# Designing a nanobody against NrdR

The target is the transcriptional repressor NrdR.

Target sequence: MKCPYCDHTDTRVSDSRESKDQTSIKRRRECQNCEKRFSTYEKVLKLDLEVRKSNGQIEEFNIQKIKRSLLKACEKRPITLEQIENVLDGVLKDLKKVKEDHIPTDAIGKFVLKNIKDLDEIAFLKYAIVHNNYSSMNDFMKEIDKIKDFKGITYRRKPQKKCD

Starting nanobody, numbered sequentially along the chain: QVQLVESGGGLVQAGGSLRLSCAASGYTYSIWGMGWFRQAPGKEREGVAAMLFFGLRTLYADSVKGRFTISRDKGKNTVYLQMDSLKPEDTATYYCAAVTKTDGGFVWAHWGQGTQVTVSS

The two are predicted to dock like this:
């Protein structure tokens, strides 16, 4: 790392501290020429994530697209920008656990919904309506109400007793 | 593409407890809820407990409220049914089931093989 005072390139790390959220590392450095000290930090610049669409096409993962969708779902809700960034961080943590080479499109929407569930129910429902291709909140809630009445639901398929 | 595997069934005396678990595998991104159904001999299958949309909706049959608790494993596709204060009328085969989205809405589309719970007097 070039010294910002004398341009000498031989600088040593004397201390490293991980940020509270563990997303960056702050390093204390000392120039071996002028002996002045300075600080740097390291963070992930970009995640190399790719998305598999339902038609099989592969495209680059775009976190800003998710952020725009979250901002729209959270419109007129008592939700801060910090809370939205925390949701995005949670989505990224979940995406890192995907074992497929390319992230299925279904997984992105599901992870967003997972991470906003406890934040705001209306924002959750607004995102879920779009993700599940419903045209209104009323239609979506009717479908959920059918599921919740499972005690009286007539089932068309018998349970399997064994594999095969 | 989704497989559900139950465990934790068995024989227990009245007043006792059991914990059932159900692990989902395969293409689990299509699952929007998981729950438990039961069927006693000569009776129709009935819903017991369900957790939908990451806990947005948690449902219990009236007959098990206060005695049974459904929960999920954070970060995994596993649900649990804690069954306390068991009664002989709780004796049944317990099935895990999962909800998926279809063109006709959300349906209980995937089923486990079932696990036997027997509560003796």
């Amino acid at each position: 790392m070039k010294c910002p005072y004398c341009d000498h390139t031989d600088t040593r790390v004397s201390d490293s501290r991980e940020s509270k959220d563990q997303t960056s590392i702050k390093r204390r450095r000392e120039c071996q020429n002028c002996e002045k000290r300075f600080s740097t930090y390291e963070k992930v610049l970009k995640l190399d994530l790719e998305v598999r669409k339902s038609n099989g096409q592969i495209e680059e993962f775009n976190i800003q697209k998710i952020k725009r969708s979250l901002l729209k779902a959270c419109e007129k809700r008592p939700i801060t920008l910090e809370q939205i960034e925390n949701v995005l961080d949670g989505v990224l943590k979940d995406l890192k656990k995907v074992k497929e080479d390319h992230i299925p499109t279904d997984a992105i929407g599901k992870f967003v919904l997972k991470n906003i569930k406890d934040l705001d129910e209306i924002a959750f429902l607004k995102y879920a309506i779009v993700h599940n291709n419903y045209s209104s909140m009323n239609d979506f809630m009717k479908e959920i109400d059918k599921i919740k009445d499972f005690k009286g639901i007539t089932y068309r398929r018998k349970p399997q007793k064994k594999c095969d | 593409q989704v497989q559900l595997v139950e465990s934790g069934g068995g024989l227990v005396q009245a007043g006792g407890s059991l914990r059932l678990s159900c692990a989902a595998s395969g293409y689990t991104y299509s699952i929007w809820g998981m729950g438990w159904f039961r069927q006693a001999p000569g009776k129709e299958r009935e819903g017991v407990a369900a957790m939908l949309f990451f806990g947005l909706r948690t449902l219990y049959a009236d007959s098990v409220k206060g005695r049974f608790t459904i929960s999920r494993d954070k970060g995994k596709n596993t649900v649990y049914l804690q069954m306390d204060s068991l009664k002989p009328e709780d004796t049944a085969t317990y099935y895990c089931a999962a909800v998926t989205k279809t063109d006709g809405g959300f349906v209980w589309a995937h089923w486990g093989q079932g696990t036997q719970v027997t509560v003796s007097s």

All structures and effects on binding described here come from computational prediction, and none from laboratory measurement.

## Round 1: L52→K

Q: The binder's L52, in CDR2, rests against the target's I147. What does lysine do here?

A: Predicted binding is greatly reduced, and the starting design remains the current lead. The complex cannot be modelled reliably. A charge probably fares badly against such a nonpolar partner.

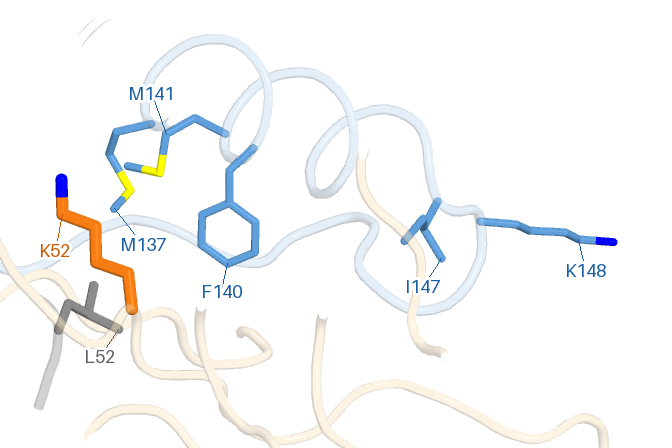
L52→K near the target's F140, I147 and K148, with the old side chain gray, the new one orange and target residues blue. Only one of the repeated predictions is pictured each time, with dashes for its possible hydrogen bonds; the text goes by what most predictions agree on, which may be fewer bonds.

## Round 2: W32→D/L56→Q/F106→M

Q: W32 in CDR1 touches the target's K110, L113 and H131; L56 in CDR2 meets E121 and F124; F106 in CDR3 meets N132, Y134, F140 and I147. What if all three change?

A: The variant is expected to be a much weaker binder, with no dependable placement on the target. Losing two aromatic rings and a leucine plausibly strips away too much nonpolar surface, though no single replacement can be blamed.

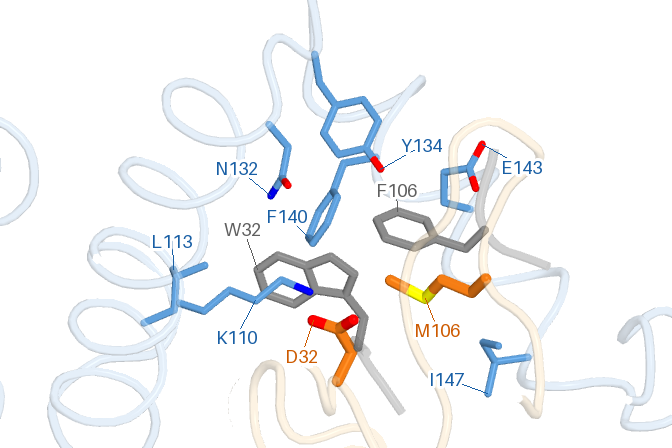
F106→M and W32→D with target residues including K110, L113, Y134 and F140.

## Round 3: K101→G

Q: K101 in CDR3 lies along the target's N132 and Y134. What happens without its side chain?

A: Predicted affinity decreases, so K101 stays. Glycine makes no lasting contact, although the binder's L56 picks up the target's L125. Lysine's long carbon chain probably supplies useful packing, and glycine may also loosen the loop.

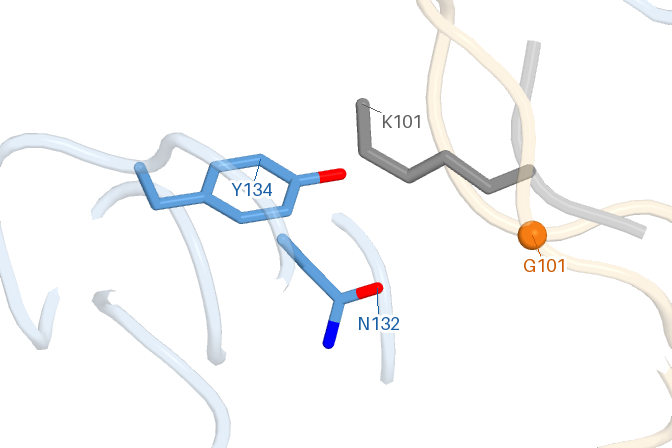
K101→G beside the target's N132 and Y134.

## Round 4: L56→N

Q: The binder's L56 contacts the target's E121 and F124. How does asparagine compare?

A: Predicted affinity is far lower, and the binding arrangement becomes uncertain. Since this replacement stands alone, it suggests that a small polar amide cannot provide the nonpolar cover needed beside the target's F124.

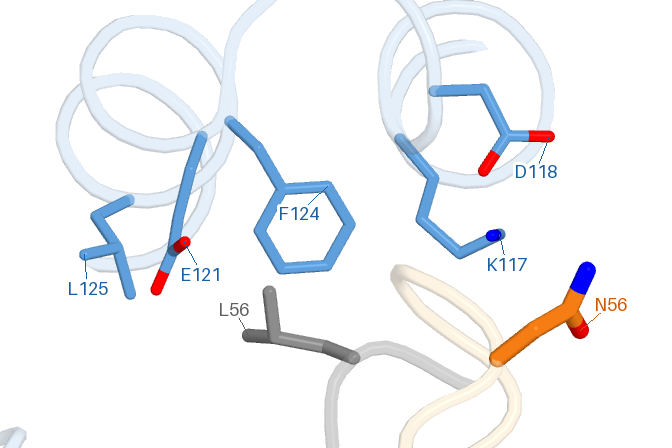
L56→N, laid onto the earlier pose, near the target's E121, F124 and L125.

## Round 5: V99→L

Q: V99 in CDR3 only grazes the target's I147. What comes of one more carbon?

A: Predicted binding is improved, and the design with L99 becomes the current lead. Leucine settles against I147, likely thanks to its longer reach. The binder also shifts: its Y29 gains the target's F111 and its L59 gains I147, while its W108 leaves F150. The benefit may therefore extend beyond one contact.

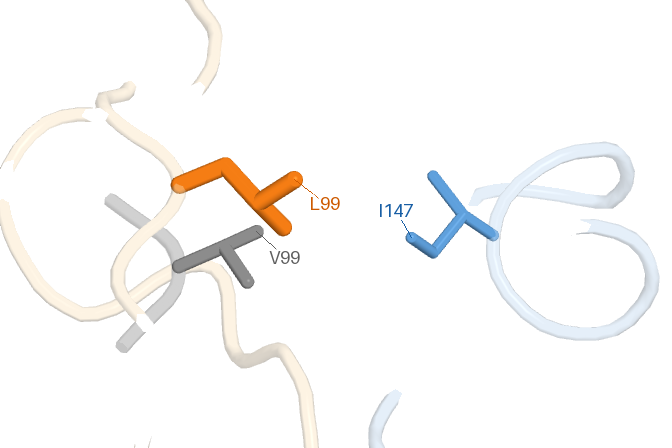
V99→L beside the target's I147.

## Round 6: W32→H/L52→M/F54→D

Q: W32 now touches the target's L113, H131 and N132, and L52 touches I147. F54 in CDR2 lies against K110, L113, K114, K117 and F124, with a backbone hydrogen bond to K117. How does this trio of replacements fare?

A: It is expected to reduce affinity sharply, and no trustworthy complex emerges. Aspartate might seem suited to the target's lysines, but their carbon chains, with L113 and F124, offer a largely nonpolar surface. The other two replacements may share responsibility.

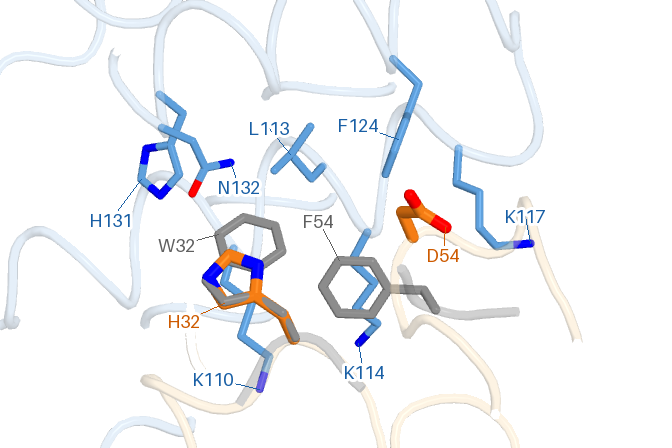
F54→D and W32→H, laid onto the earlier pose, near the target's K110, L113, K117 and H131.

## Round 7: Y27→F/F54→I/A109→P

Q: Y27 in CDR1 touches the target's P104, F54 covers the patch around L113, and A109 in CDR3 has no regular partner. What follows from these replacements?

A: Predicted affinity falls steeply. F27 keeps P104, but I54 holds only L113, and P109 merely brushes the target's R156. The binder's W111 gains Y155, while its F106 loses a backbone hydrogen bond to E143. Thinner coverage at 54 or a proline-constrained CDR3 could each contribute.

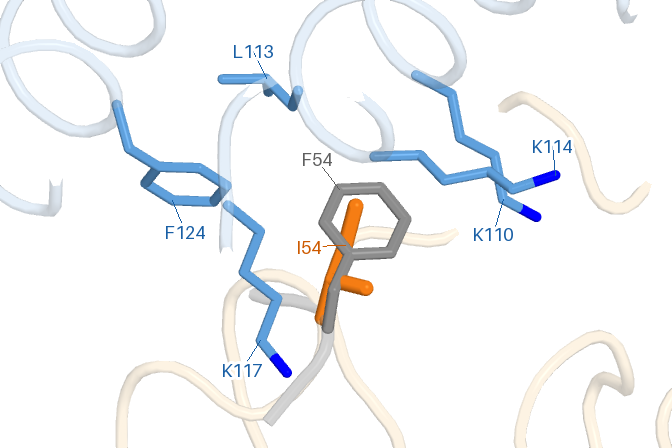
F54→I among the target's K110, L113, K114, K117 and F124.

## Round 8: W32→F/G33→A/F106→L

Q: W32 meets the target's L113, H131 and N132, while neighbouring G33 has no consistent contact. F106 meets Y134, F140, E143 and I147, with a backbone hydrogen bond to E143. What if all three change but stay nonpolar?

A: A much weaker binder is expected, and its position on the target is unresolved. Nonpolar character alone seems insufficient: the smaller side chains may leave gaps, or alanine may crowd the base of CDR1.

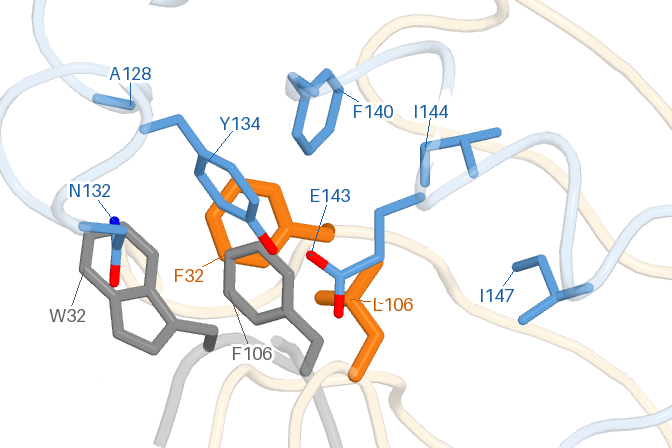
F106→L and W32→F with the target's N132, Y134, F140 and I147.

## Round 9: F53→T/K101→L/G104→A

Q: F53 in CDR2 nestles against the target's F124, F140 and I144. In CDR3, K101 meets N132 and Y134, and G104 skims E143. What is the combined effect?

A: Predicted binding is severely reduced, leaving no reliable complex to inspect. Threonine probably cannot fill the hydrophobic site of F53, although the CDR3 replacements may matter too.

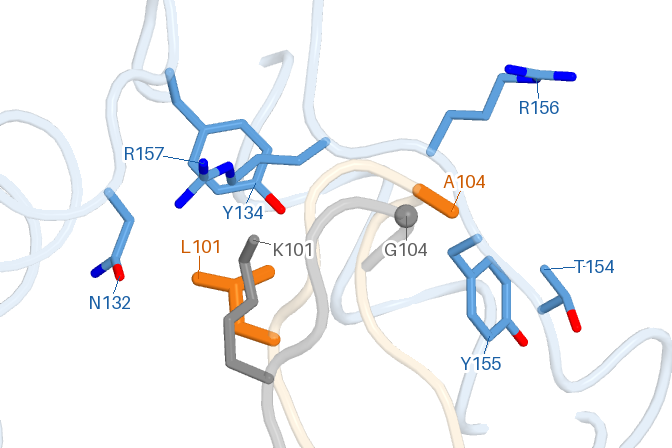
K101→L and G104→A with target residues including N132, Y134 and Y155.

## Round 10: L56→W

Q: In the current lead, L56 touches the target's K117, E121 and F124. What does tryptophan do here?

A: Predicted affinity is higher, and W56 joins L99 in the current lead. It hydrogen-bonds to E121 and lies against E121, F124, L125, F140, M141 and I144. The broad ring likely fills hydrophobic space that leucine only partly reaches and that asparagine or glutamine would cover poorly. Elsewhere, the binder's F106 gains N132, while its R57 comes near the like-charged K148.

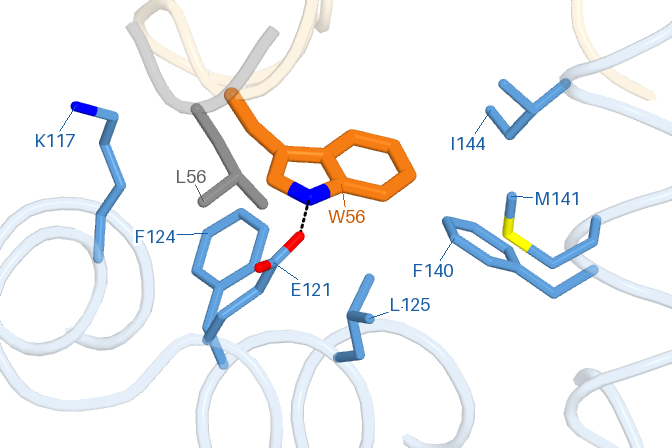
L56→W among the target's E121, F124, L125, F140, M141 and I144.

## Round 11: R57→H/L99→Y/F106→N

Q: R57 in CDR2 forms a salt bridge with the target's E121 but sits near K148. L99 touches I147, and F106 meets N132, Y134 and F140, with its backbone bonded to E143. How do more changes here play out?

A: Predicted affinity decreases greatly. H57 touches I144 without the salt bridge, Y99 keeps I147 and hydrogen-bonds to E143, and N106 hardly reaches Y134 and E143. The binder's F37 loses I153, and its K101 loses Y134. The new hydrogen bond apparently cannot offset these losses.

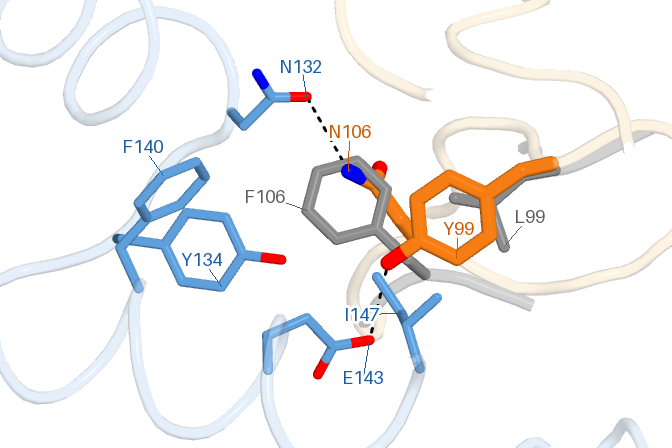
F106→N and L99→Y near the target's Y134, F140, E143 and I147.

## Round 12: Y29→M/F54→T/L59→F

Q: Y29 in CDR1 hydrogen-bonds to the target's E100 and touches P104, D106 and A107. F54 covers K110, L113, K114 and K117, and L59 in CDR2 meets I147, K148 and F150. What results from replacing them?

A: Predicted binding is far poorer. M29 only skims A107, K110 and F111; T54 touches just F124; F59 meets I144, I147 and K148. The binder's W108 gains contacts along K151 to I153, but its F53 loses F124 and F140, and its T28 loses a backbone hydrogen bond to K110. The grip of CDR1 and CDR2 appears to loosen.

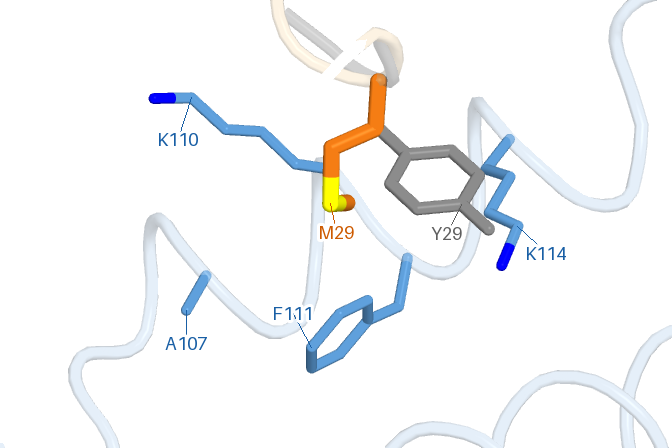
Y29→M, with the old binder laid onto the new pose, near the target's A107, K110, F111 and K114.

## Round 13: L52→I/F54→V/G55→D

Q: L52 touches the target's I147, F54 covers L113 and the nearby lysines, and G55 brushes K117. How does this reworked CDR2 perform?

A: It is expected to reduce affinity heavily, and the prediction settles on no convincing arrangement. Isoleucine and valine branch close to the backbone and may fit poorly, while losing glycine could strain the loop.

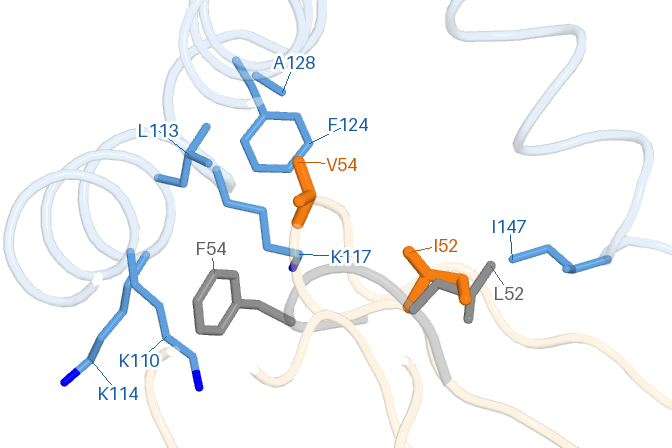
F54→V and L52→I, laid onto the earlier pose, near the target's L113, K117, F124 and I147.

## Round 14: A109→Y

Q: The binder's A109 has no stable contact with the target. What does tyrosine change?

A: Predicted binding is essentially unchanged, so A109 stays. Y109 leans on the target's R157 and hydrogen-bonds to it, and the binder's W108 gains I153. The contacts do not explain why these additions bring no gain.

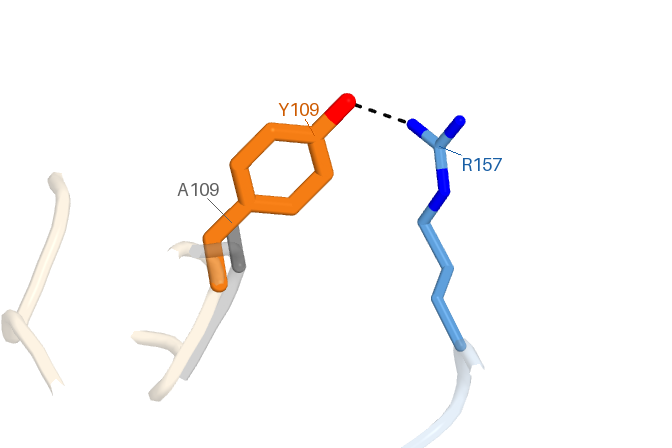
A109→Y beside the target's R157.

## Round 15: F54→L/L59→V/V107→I

Q: F54 touches the target's K110, L113, K114 and K117; L59 touches I147, K148 and F150; V107 in CDR3 has no steady partner. What do these replacements do together?

A: The variant is expected to be a stronger binder, and all three enter the current lead. L54 keeps K110, L113 and K114, V59 keeps K148 and F150, I107 reaches T154, and W108 gains I153. Leucine may suit position 54 better than aspartate or the β-branched isoleucine, threonine and valine. Each appears only in combination, however, so credit cannot be assigned.

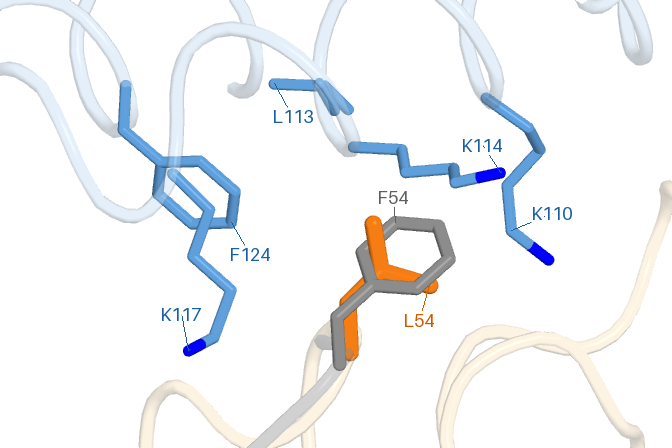
F54→L among the target's K110, L113, K114, K117 and F124.

## Round 16: W108→Y

Q: W108 in CDR3 touches the target's I153 and makes backbone hydrogen bonds with G152 and T154. How does tyrosine compare?

A: Predicted affinity is about the same, and W108 stays. Y108 contacts I147, F150 and I153, hydrogen-bonds to the backbone of I147, and pairs its own backbone with G152 and T154. Either ring seems adequate, perhaps because the backbone pairing survives.

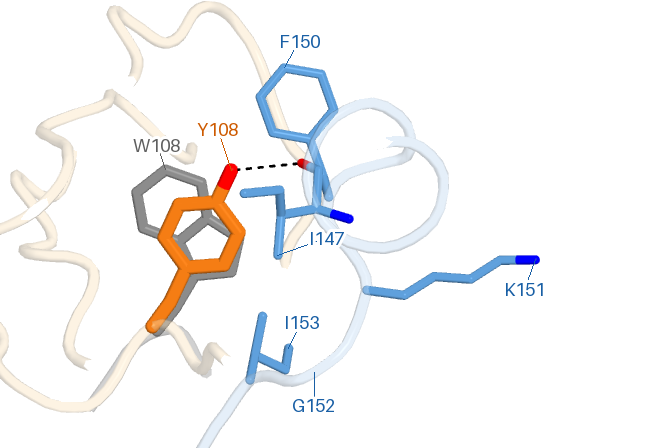
W108→Y near the target's I147, F150, G152 and I153.

## The resulting design

The best design overall carries F54→L/L56→W/L59→V/V99→L/V107→I. Its predicted binding is greatly improved over the start, and its interface is modelled with confidence.

Final sequence: QVQLVESGGGLVQAGGSLRLSCAASGYTYSIWGMGWFRQAPGKEREGVAAMLFLGWRTVYADSVKGRFTISRDKGKNTVYLQMDSLKPEDTATYYCAALTKTDGGFIWAHWGQGTQVTVSS

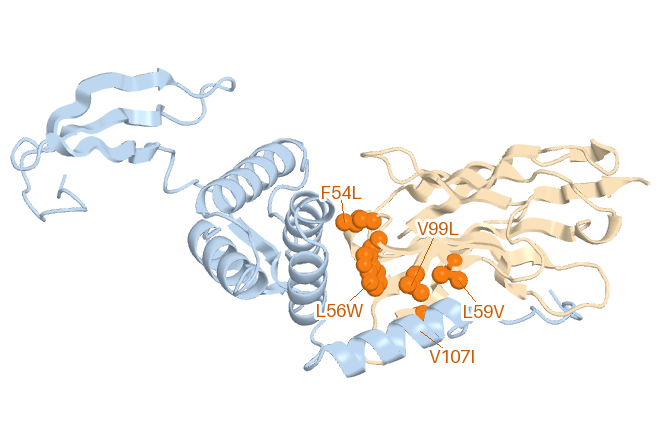
The whole final complex, with the target pale blue, the binder pale orange and side chains differing from the start as orange spheres.

## What NrdR wants from a binder

The predictions favor well-fitted hydrophobic side chains over the target's F124, L125, F140, M141, I144 and I147. The clearest evidence comes from single replacements in the binder: tryptophan at 56, which also hydrogen-bonds to E121, leucine at 99 and 52 against I147, and lysine at 101 along N132 and Y134.

With less certainty, they favor keeping the binder's aromatic Y29, W32, F53 and F106, and the salt bridge from R57 to the target's E121. Leucine or phenylalanine serves at 54 beside the target's L113, and valine or leucine at 59 beside F150. Tryptophan or tyrosine at 108 preserves backbone bonding with the target's G152 and T154.

The predictions argue against lysine at 52, a small polar residue at 56 and glycine at 101. They also disfavor shrinking several aromatic contacts at once, and show no benefit from reaching the target's R157 through tyrosine at 109.